# Mutations at the interface of a nanobody with a bacterial Rieske domain-containing protein

Target sequence: MSVDVGALDDFVVGEPRQLHVADKVLVGVRIDDEVFVLDDRCSHEEFPLSEGTVDLYSCEIECARHGAMFRLRDGEPMSLPATKPVGYYEVAIRDGRVEVFVP

Starting nanobody (VHH) sequence: QVQLQESGGGLVQAGGSLRLSCAVSGSIFRIYLLDWYRQAPGKQRELVASLDLYGRTDYADSVKGRFTITRDNAKNTVYLQMNSLKPEDTAVYYCHALARLSPRTNEAYDYWGQGTQVTVSS

Backbone model:
């Protein structure tokens, strides 16, 4: 199923945005005209990724608590202390609207 | 160029069955939705059945229990099995896809088939 989470233009490039989709708390990150959506919880300490920092060059998000990096395209951990991925969600941009598909 | 081609429509007596097919062709990175819509004369086009990329299905109340949407993953083909057909099912049935063409953008587009006529006589 899909949920409309807002206009693409409402996403500021490089600024994580917390999203509430069904019973999930997620983080959306815009880079150029793409939006990536992950679980908002770092897999190491469950700290909100939406409070972290985005590296536009590497397309990664850093957990603010321990500096663990996660790849935005698939949620894979890219640095310690994280060893497990965060959940990744498929996104469509349709007529300037961002839709998130949740299982 | 993405193309949707419906087939399987026709004339059938009430209580009968038909199976519609929709072949999706072209260069596609990801299909988010595959749906069937229908439009009867003088009416607005309505969603009949939907299938998302996670395999979740949804149906209009008027067809629930009688119609089944399925997908052949190997053929990029979606089907609508229509059982216990009624005269009010008479309409042009359209295949619809929401699809993303490239891994380098989330831009998704709606694609429509030309439609196939289903006529249910009483």
């Amino acid at each position: 199923m899909s949920v409309d989470v807002g206009a693409l233009d409402d996403f500021v490039v490089g600024e994580p945005r917390q999203l509430h989709v069904a019973d999930k708390v997620l983080v959306g990150v815009r880079i150029d005209d793409e939006v990536f959506v992950l679980d908002d919880r770092c897999s190491h300490e469950e700290f909100p990724l939406s409070e972290g920092t985005v590296d536009l060059y590497s397309c990664e998000i850093e957990c603010a608590r321990h500096g663990a990096m996660f790849r935005l395209r698939d949620g894979e951990p890219m640095s310690l202390p994280a060893t497990k991925p965060v959940g990744y969600y498929e996104v469509a941009i349709r007529d300037g609207r961002v839709e998130v598909f949740v299982p | 160029q993405v193309q949707l081609q419906e087939s399987g429509g026709g004339l059938v007596q009430a209580g009968g069955s038909l199976r519609l097919s929709c072949a999706v062709s072209g260069s596609i990175f990801r299909i988010y939705l595959l749906d069937w819509y229908r439009q009867a004369p003088g009416k607005q086009r309505e969603l009949v059945a939907s299938l998302d990329l996670y395999g979740r299905t949804d149906y209009a109340d008027s067809v629930k229990g009688r119609f089944t949407i399925t997908r052949d993953n190997a053929k990029n083909t979606v089907y609508l099995q229509m059982n216990s057909l009624k005269p009010e099912d008479t309409a042009v049935y359209y295949c619809h896809a929401l699809a993303r063409l490239s891994p380098r953008t989330n831009e998704a587009y709606d694609y429509w088939g030309q439609g196939t006529q289903v006529t249910v006589s009483s």

The site lay mainly on the target's β-strands, taking in Met1, Glu34, Val35, the stretch from Glu90 to Arg94, and the C-terminal Phe101 to Pro103. The nanobody's CDR1 and CDR2 loops gathered around target Glu90 and Phe101, while CDR3 paired with the backbone of target Ile93. Numbering is sequential along each chain and follows no antibody scheme.

All structures and binding outcomes were computed rather than measured. Each mutant was built from and compared with the running best, initially the starting nanobody.

## CDR1, CDR2 and the target's C-terminal strands

The mutant p.Leu53Gly/p.Tyr54Thr altered neighbouring CDR2 residues. Leu53 had rested against target Glu90 and Phe101, while Tyr54 had covered target Phe101 to Pro103 and hydrogen-bonded to the Phe101 backbone. Predicted affinity decreased sharply. No reliable pose emerged, plausibly because the smaller residues left this largely nonpolar patch uncovered.

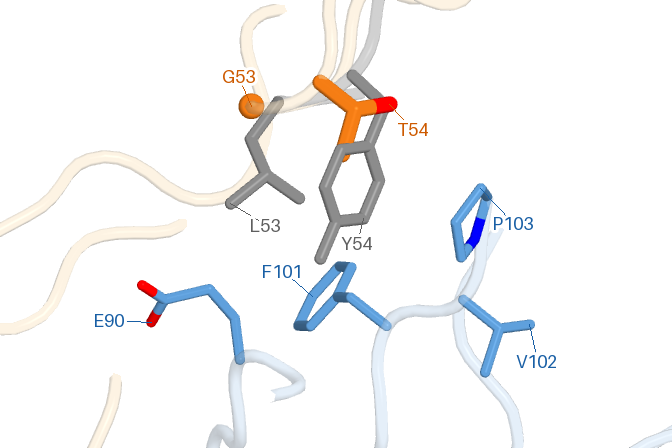
The p.Leu53Gly/p.Tyr54Thr site, with old side chains gray, new ones orange, and target Glu90 and Phe101 to Pro103 blue. The close-ups each come from a single predicted structure, whose polar contacts are dashed; the text follows the consensus of the predictions, so the two can differ.

In p.Tyr32Ile/p.Leu33Tyr/p.Asp110Trp, the outgoing Tyr32 had touched target Val91, Ala92 and Phe101 and hydrogen-bonded to the Val91 backbone. Leu33 had met target Phe101, and Asp110 had formed a salt bridge with target Arg94. The combination decreased predicted affinity. Ile32 and Tyr33 still reached target Phe101, and binder Arg100 gained a salt bridge to target Glu90. However, Trp110 only grazed target Arg94 and binder Leu98 lost contact with it, which may explain the decline.

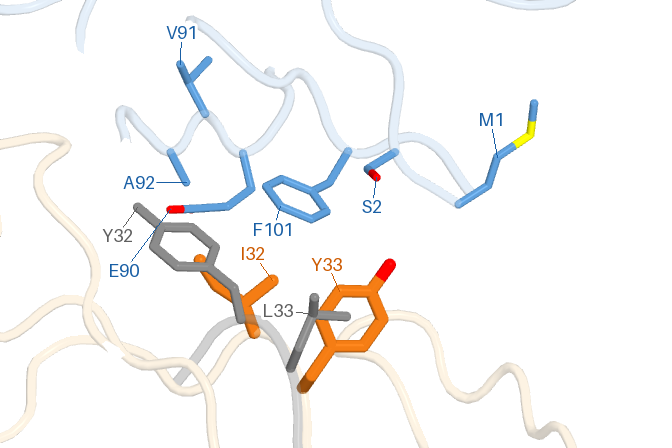
Mutations p.Tyr32Ile/p.Leu33Tyr beside target Glu90, Val91, Ala92 and Phe101.

Both residues replaced in p.Leu98Arg/p.Asp110Phe had engaged target Arg94, Leu98 by packing and Asp110 by charge. A large decrease in predicted affinity followed, and the complex could not be modelled confidently. Removing an acid while adding a base probably made the loop repel the target arginine.

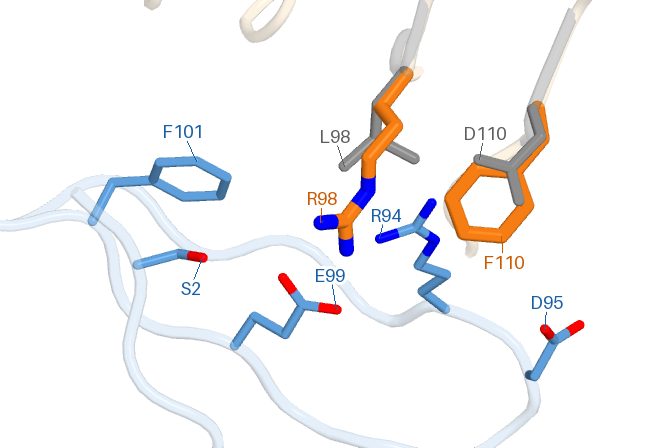
Mutations p.Leu98Arg/p.Asp110Phe, overlaid on the earlier pose, near target Arg94, Asp95 and Glu99.

The pair p.Tyr54Leu/p.Ala108Glu replaced the ring lying on the target's C-terminus and an alanine whose backbone bonded to that of target Ile93. Predicted affinity fell steeply. With no dependable pose, loss of the ring could not be distinguished from a poorly accommodated new charge.

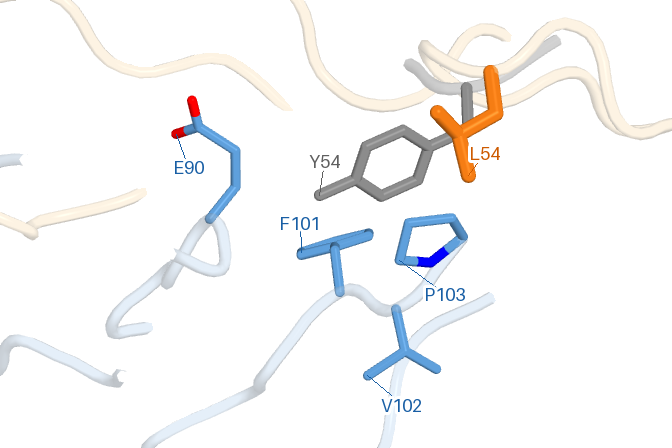
Mutation p.Tyr54Leu, overlaid on the earlier pose, with target Phe101, Val102 and Pro103.

## CDR3 and the strand edge at target Ile93

In p.Tyr54Glu/p.Asn106Leu, the same tyrosine changed together with Asn106, which had touched target Glu34 and Ile93 and hydrogen-bonded to the target backbone at Val35, Val91 and Ile93. Predicted affinity decreased greatly, leaving the nanobody's placement uncertain. Leucine cannot make side-chain hydrogen bonds and glutamate is a poor substitute for an aromatic face, so either could have contributed.

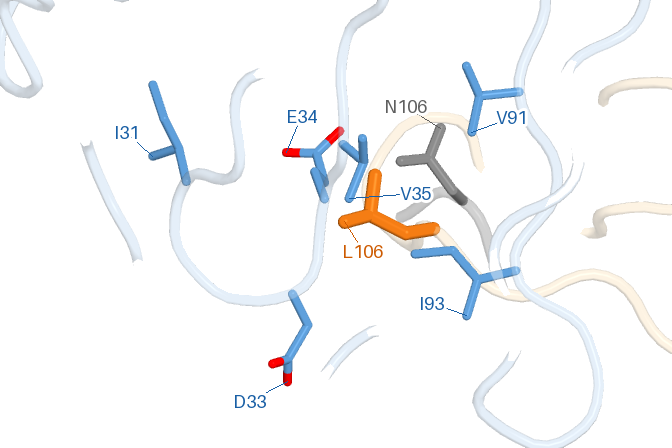
Mutation p.Asn106Leu, overlaid on the earlier pose, among target Glu34, Val35, Val91 and Ile93.

The mutant p.Asp58Glu/p.Asn106Gln/p.Glu107Tyr lengthened that backbone-binding amide. Asp58 had made no lasting contact, and Glu107 had only brushed target Ile93. Predicted affinity increased, and this became the running best. Gln106 kept the bonds to target Val35 and Ile93 and traded the Val91 bond for packing, Tyr107 lay against target Asp33 and Ile93, and Glu58 stayed unengaged. Added packing and one less negative charge near the target's acidic residues probably helped, although no mutation was tested alone.

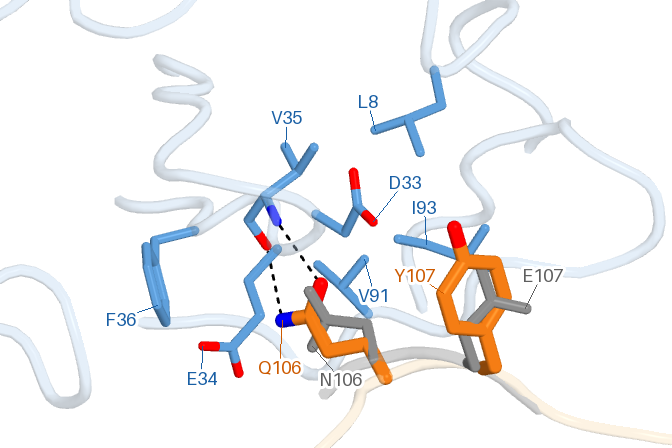
Mutations p.Asn106Gln/p.Glu107Tyr with target Asp33, Glu34, Val35, Val91 and Ile93.

## The surface around target Phe101

Next, p.Tyr32Leu/p.Leu53Met changed two residues bordering target Phe101, of which Tyr32 had also bonded to the target Val91 backbone. The result was an increase in predicted affinity, and both mutations were carried forward. Leu32 and Met53 each sat against target Glu90 and Phe101. The aliphatic pair may have fitted around the target ring well enough to outweigh the lost hydrogen bond.

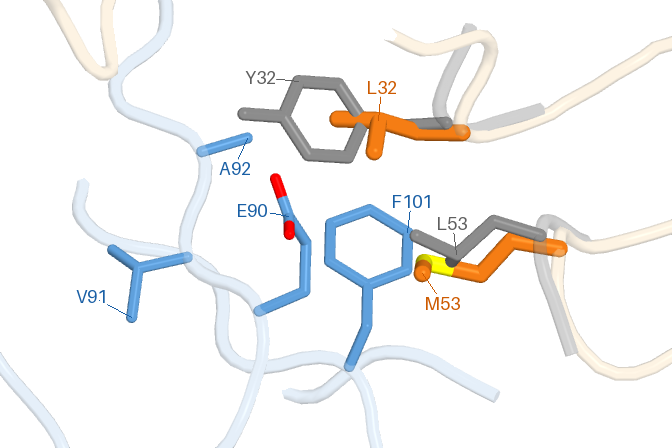
Mutations p.Tyr32Leu/p.Leu53Met next to target Glu90, Val91, Ala92 and Phe101.

Before p.Asp52Glu/p.Tyr54Arg, Asp52 had hydrogen-bonded to the backbone of target Met1, and Tyr54 to that of target Phe101. Predicted affinity dropped markedly. Glu52 preserved its bond, but Arg54 scarcely reached target Pro103, and binder Met53 came away from target Phe101. Lost packing over the target's C-terminus seemed the likelier cause.

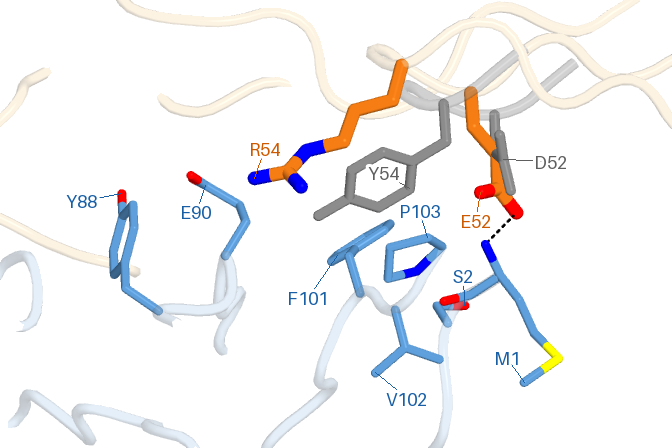
Mutations p.Asp52Glu/p.Tyr54Arg with target Met1 and Phe101 to Pro103.

The mutant p.Phe29Tyr/p.Leu98Phe/p.Ala108Ser involved Phe29, which had no stable target contact, Leu98, which leaned on target Arg94, and Ala108, which paired with the target Ile93 backbone. Predicted affinity was essentially unchanged, so the running best was retained. Phe98 spanned target Ala92, Arg94 and Phe101, Ser108 kept the backbone bond, and Tyr29 remained off the interface. The contacts did not explain why broader packing brought no gain.

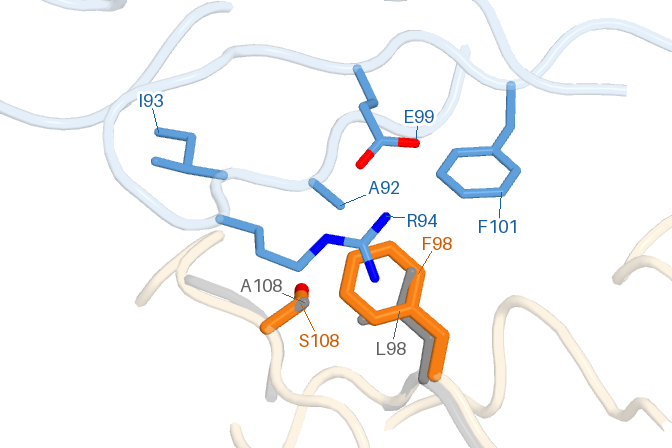
Mutations p.Leu98Phe/p.Ala108Ser near target Ala92, Ile93, Arg94 and Phe101.

With p.Tyr54Phe/p.Tyr107Pro, the tyrosine bonded to the target Phe101 backbone lost its hydroxyl, and the one touching target Asp33 and Ile93 became proline. This strongly decreased predicted affinity. Phe54 kept its packing without the hydrogen bond, Pro107 barely met target Glu34, and the pose shifted. Binder Gln106 also lost its hold on target Glu34, Val35 and Val91, suggesting that proline distorted CDR3, though the missing hydroxyl may have mattered too.

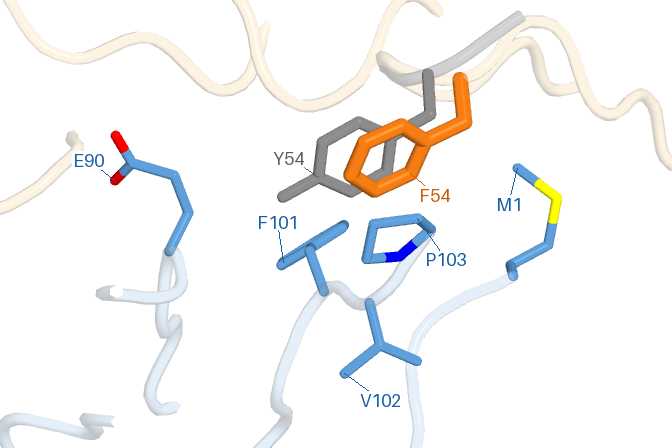
Mutation p.Tyr54Phe alongside target Phe101, Val102 and Pro103.

The same hydroxyl was removed in p.Tyr54Phe/p.Thr105Arg/p.Gln106Thr. Thr105 had lacked a steady partner, whereas Gln106 had lain among target Glu34, Val91 and Ile93 and bonded to the Val35 backbone. Predicted affinity decreased substantially, and no trustworthy pose was found. Threonine may have been too short to replace the amide, compounding any cost at position 54.

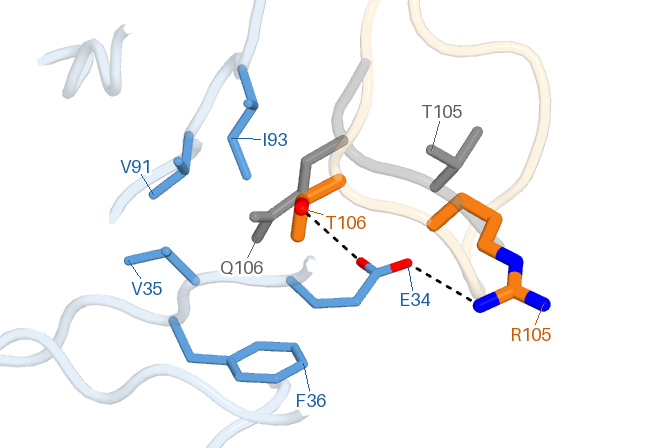
Mutations p.Thr105Arg/p.Gln106Thr with target Glu34 to Phe36, Val91 and Ile93.

The pair p.Phe29Tyr/p.Leu98Phe revisited the noncontacting Phe29 and the leucine beside target Arg94. Predicted affinity increased, making this the running best. Phe98 again reached target Ala92, Arg94 and Phe101, where a ring could lie against both arginine and aromatic surfaces. It was the more plausible contributor, since Tyr29 made no persistent contact. The earlier version differed only by Ser108, which therefore appeared to have cancelled the benefit.

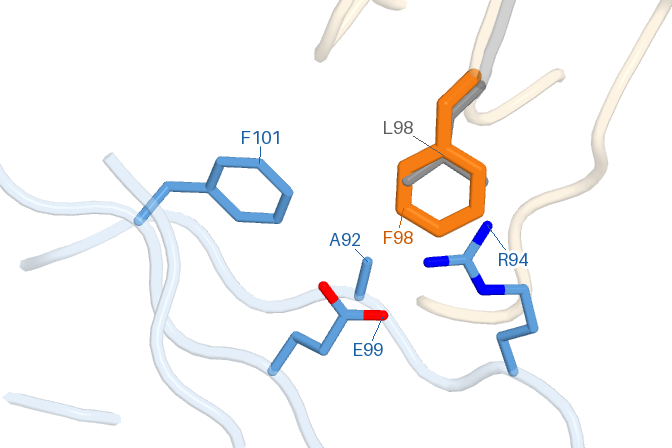
Mutation p.Leu98Phe among target Ala92, Arg94, Glu99 and Phe101.

## The flanks at target Glu90 and Arg94

In p.Leu32Tyr/p.Phe98Leu/p.Asp110Ser, Leu32 had touched target Glu90 and Phe101, Phe98 had covered target Ala92, Arg94 and Phe101, and Asp110 had held the salt bridge to target Arg94. The decrease in predicted affinity was large. Tyr32 hydrogen-bonded to target Glu90 and Val91, but Leu98 contacted only target Arg94, which Ser110 hardly reached. The new bonds apparently could not offset the lost packing and charge pairing.

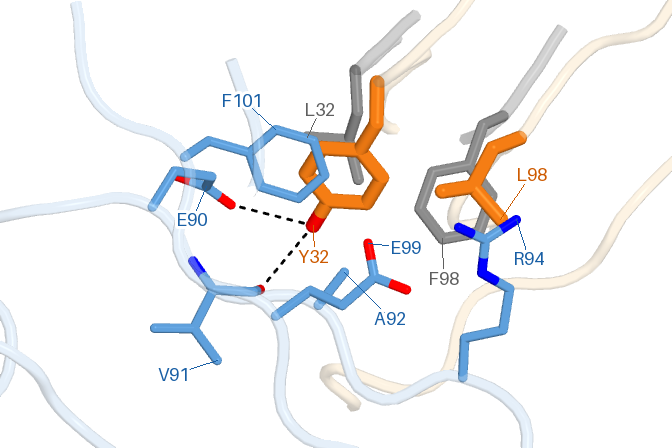
Mutations p.Leu32Tyr/p.Phe98Leu with target Glu90, Ala92, Arg94 and Phe101.

The mutant p.Arg30Lys/p.Tyr54Asp/p.Arg104Tyr replaced a salt-bridge partner of target Glu90, the ring over target Phe101 to Pro103, and an arginine that skimmed target Glu34. Predicted affinity decreased. Lys30 maintained the salt bridge and Tyr104 stayed peripheral, whereas Asp54 kept only a faint contact with target Pro103. Loss of the tyrosine's packing and hydrogen bond was the most evident explanation.

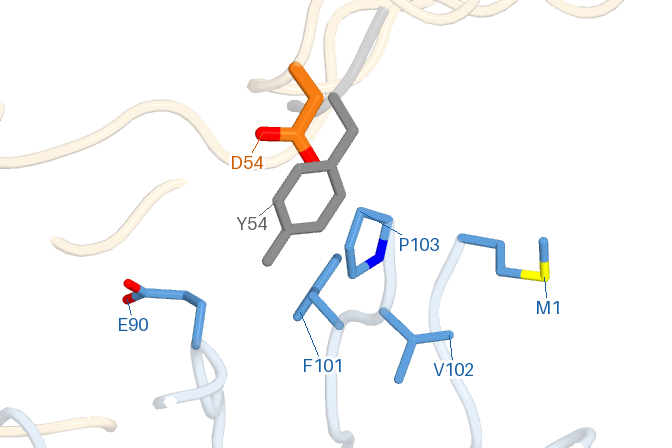
Mutation p.Tyr54Asp near target Met1, Glu90 and Phe101 to Pro103.

Of the residues changed in p.Leu32Val/p.Leu33Lys/p.Arg104Phe, Leu32 had pressed against target Glu90 and Phe101, while Leu33 and Arg104 had lightly touched target Phe101 and Glu34, respectively. Predicted affinity fell far below that of the running best. Val32 and Phe104 kept the same partners, and Lys33 had no steady one. These small contact changes did not account for the loss; a charge at position 33 may have disturbed the nanobody's own packing.

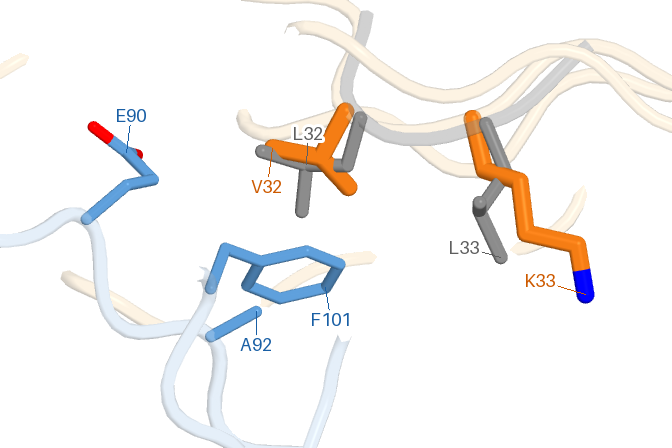
Mutations p.Leu32Val/p.Leu33Lys beside target Glu90, Ala92 and Phe101.

The pair p.Leu32Tyr/p.Phe98Gln put more polar side chains at two positions that had contacted target Phe101. It sharply decreased predicted affinity. Tyr32 hydrogen-bonded to target Glu90 and Gln98 to target Glu99, but position 98 no longer covered target Ala92 or Phe101, and binder Asp110 sat near the like-charged target Asp95. Polar contacts were probably a poor exchange for nonpolar coverage here.

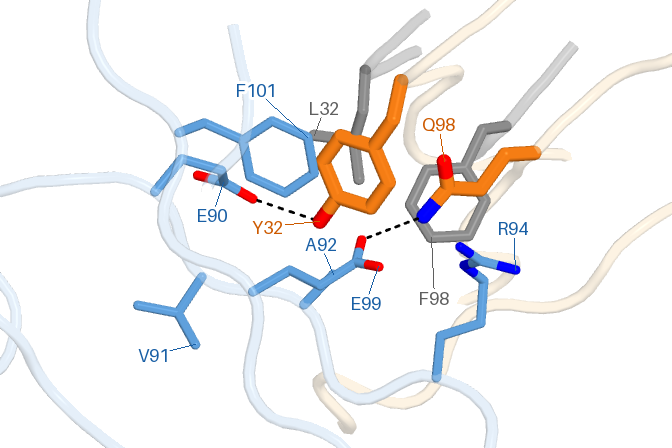
Mutations p.Leu32Tyr/p.Phe98Gln with target Glu90, Arg94, Glu99 and Phe101.

## The whole interface

The best design overall carried p.Phe29Tyr/p.Tyr32Leu/p.Leu53Met/p.Asp58Glu/p.Leu98Phe/p.Asn106Gln/p.Glu107Tyr. Its predicted affinity was far above that of the starting nanobody, and its interface was modelled with confidence.

Final sequence: QVQLQESGGGLVQAGGSLRLSCAVSGSIYRILLLDWYRQAPGKQRELVASLDMYGRTEYADSVKGRFTITRDNAKNTVYLQMNSLKPEDTAVYYCHAFARLSPRTQYAYDYWGQGTQVTVSS

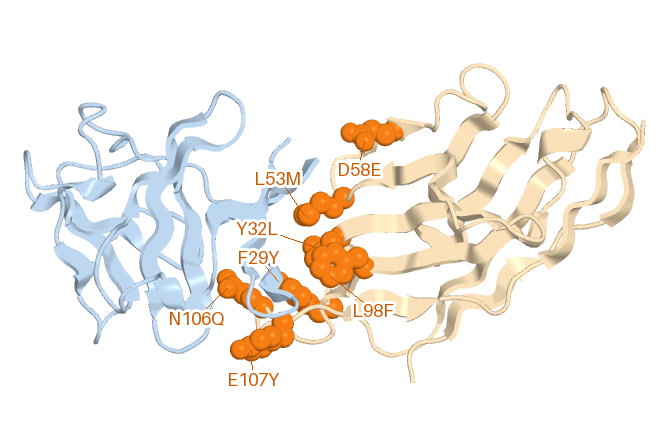
The final complex, with the target pale blue, the nanobody pale orange, and side chains that differ from the start as orange spheres.

The predictions favored a binder that surrounded target Phe101 with nonpolar side chains: aliphatic Leu32 and Met53, and aromatic Phe98. They also favored tyrosine at 54, which supplied both a ring and a hydrogen bond to the target backbone. Every mutant lacking it lost predicted affinity, although each carried other mutations too.

Along target Ile93, the preferred CDR3 paired backbone to backbone through positions 106 and 108, with an amide side chain at 106, tyrosine at 107 and alanine at 108. Complementary charges flanked this core, with binder Arg30 and Arg100 facing target Glu90 and binder Asp110 facing target Arg94, while binder Asp52 and Arg56 met target Met1. Tyr29 and Glu58 were carried along in the binder without a demonstrated role.

Within the limits of mutations tested in groups, the predictions argued against removing the acid at 110, placing polar or charged residues at 98, or introducing lysine at 33 or proline at 107. New hydrogen bonds did not rescue predicted affinity when packing around target Phe101 was given up.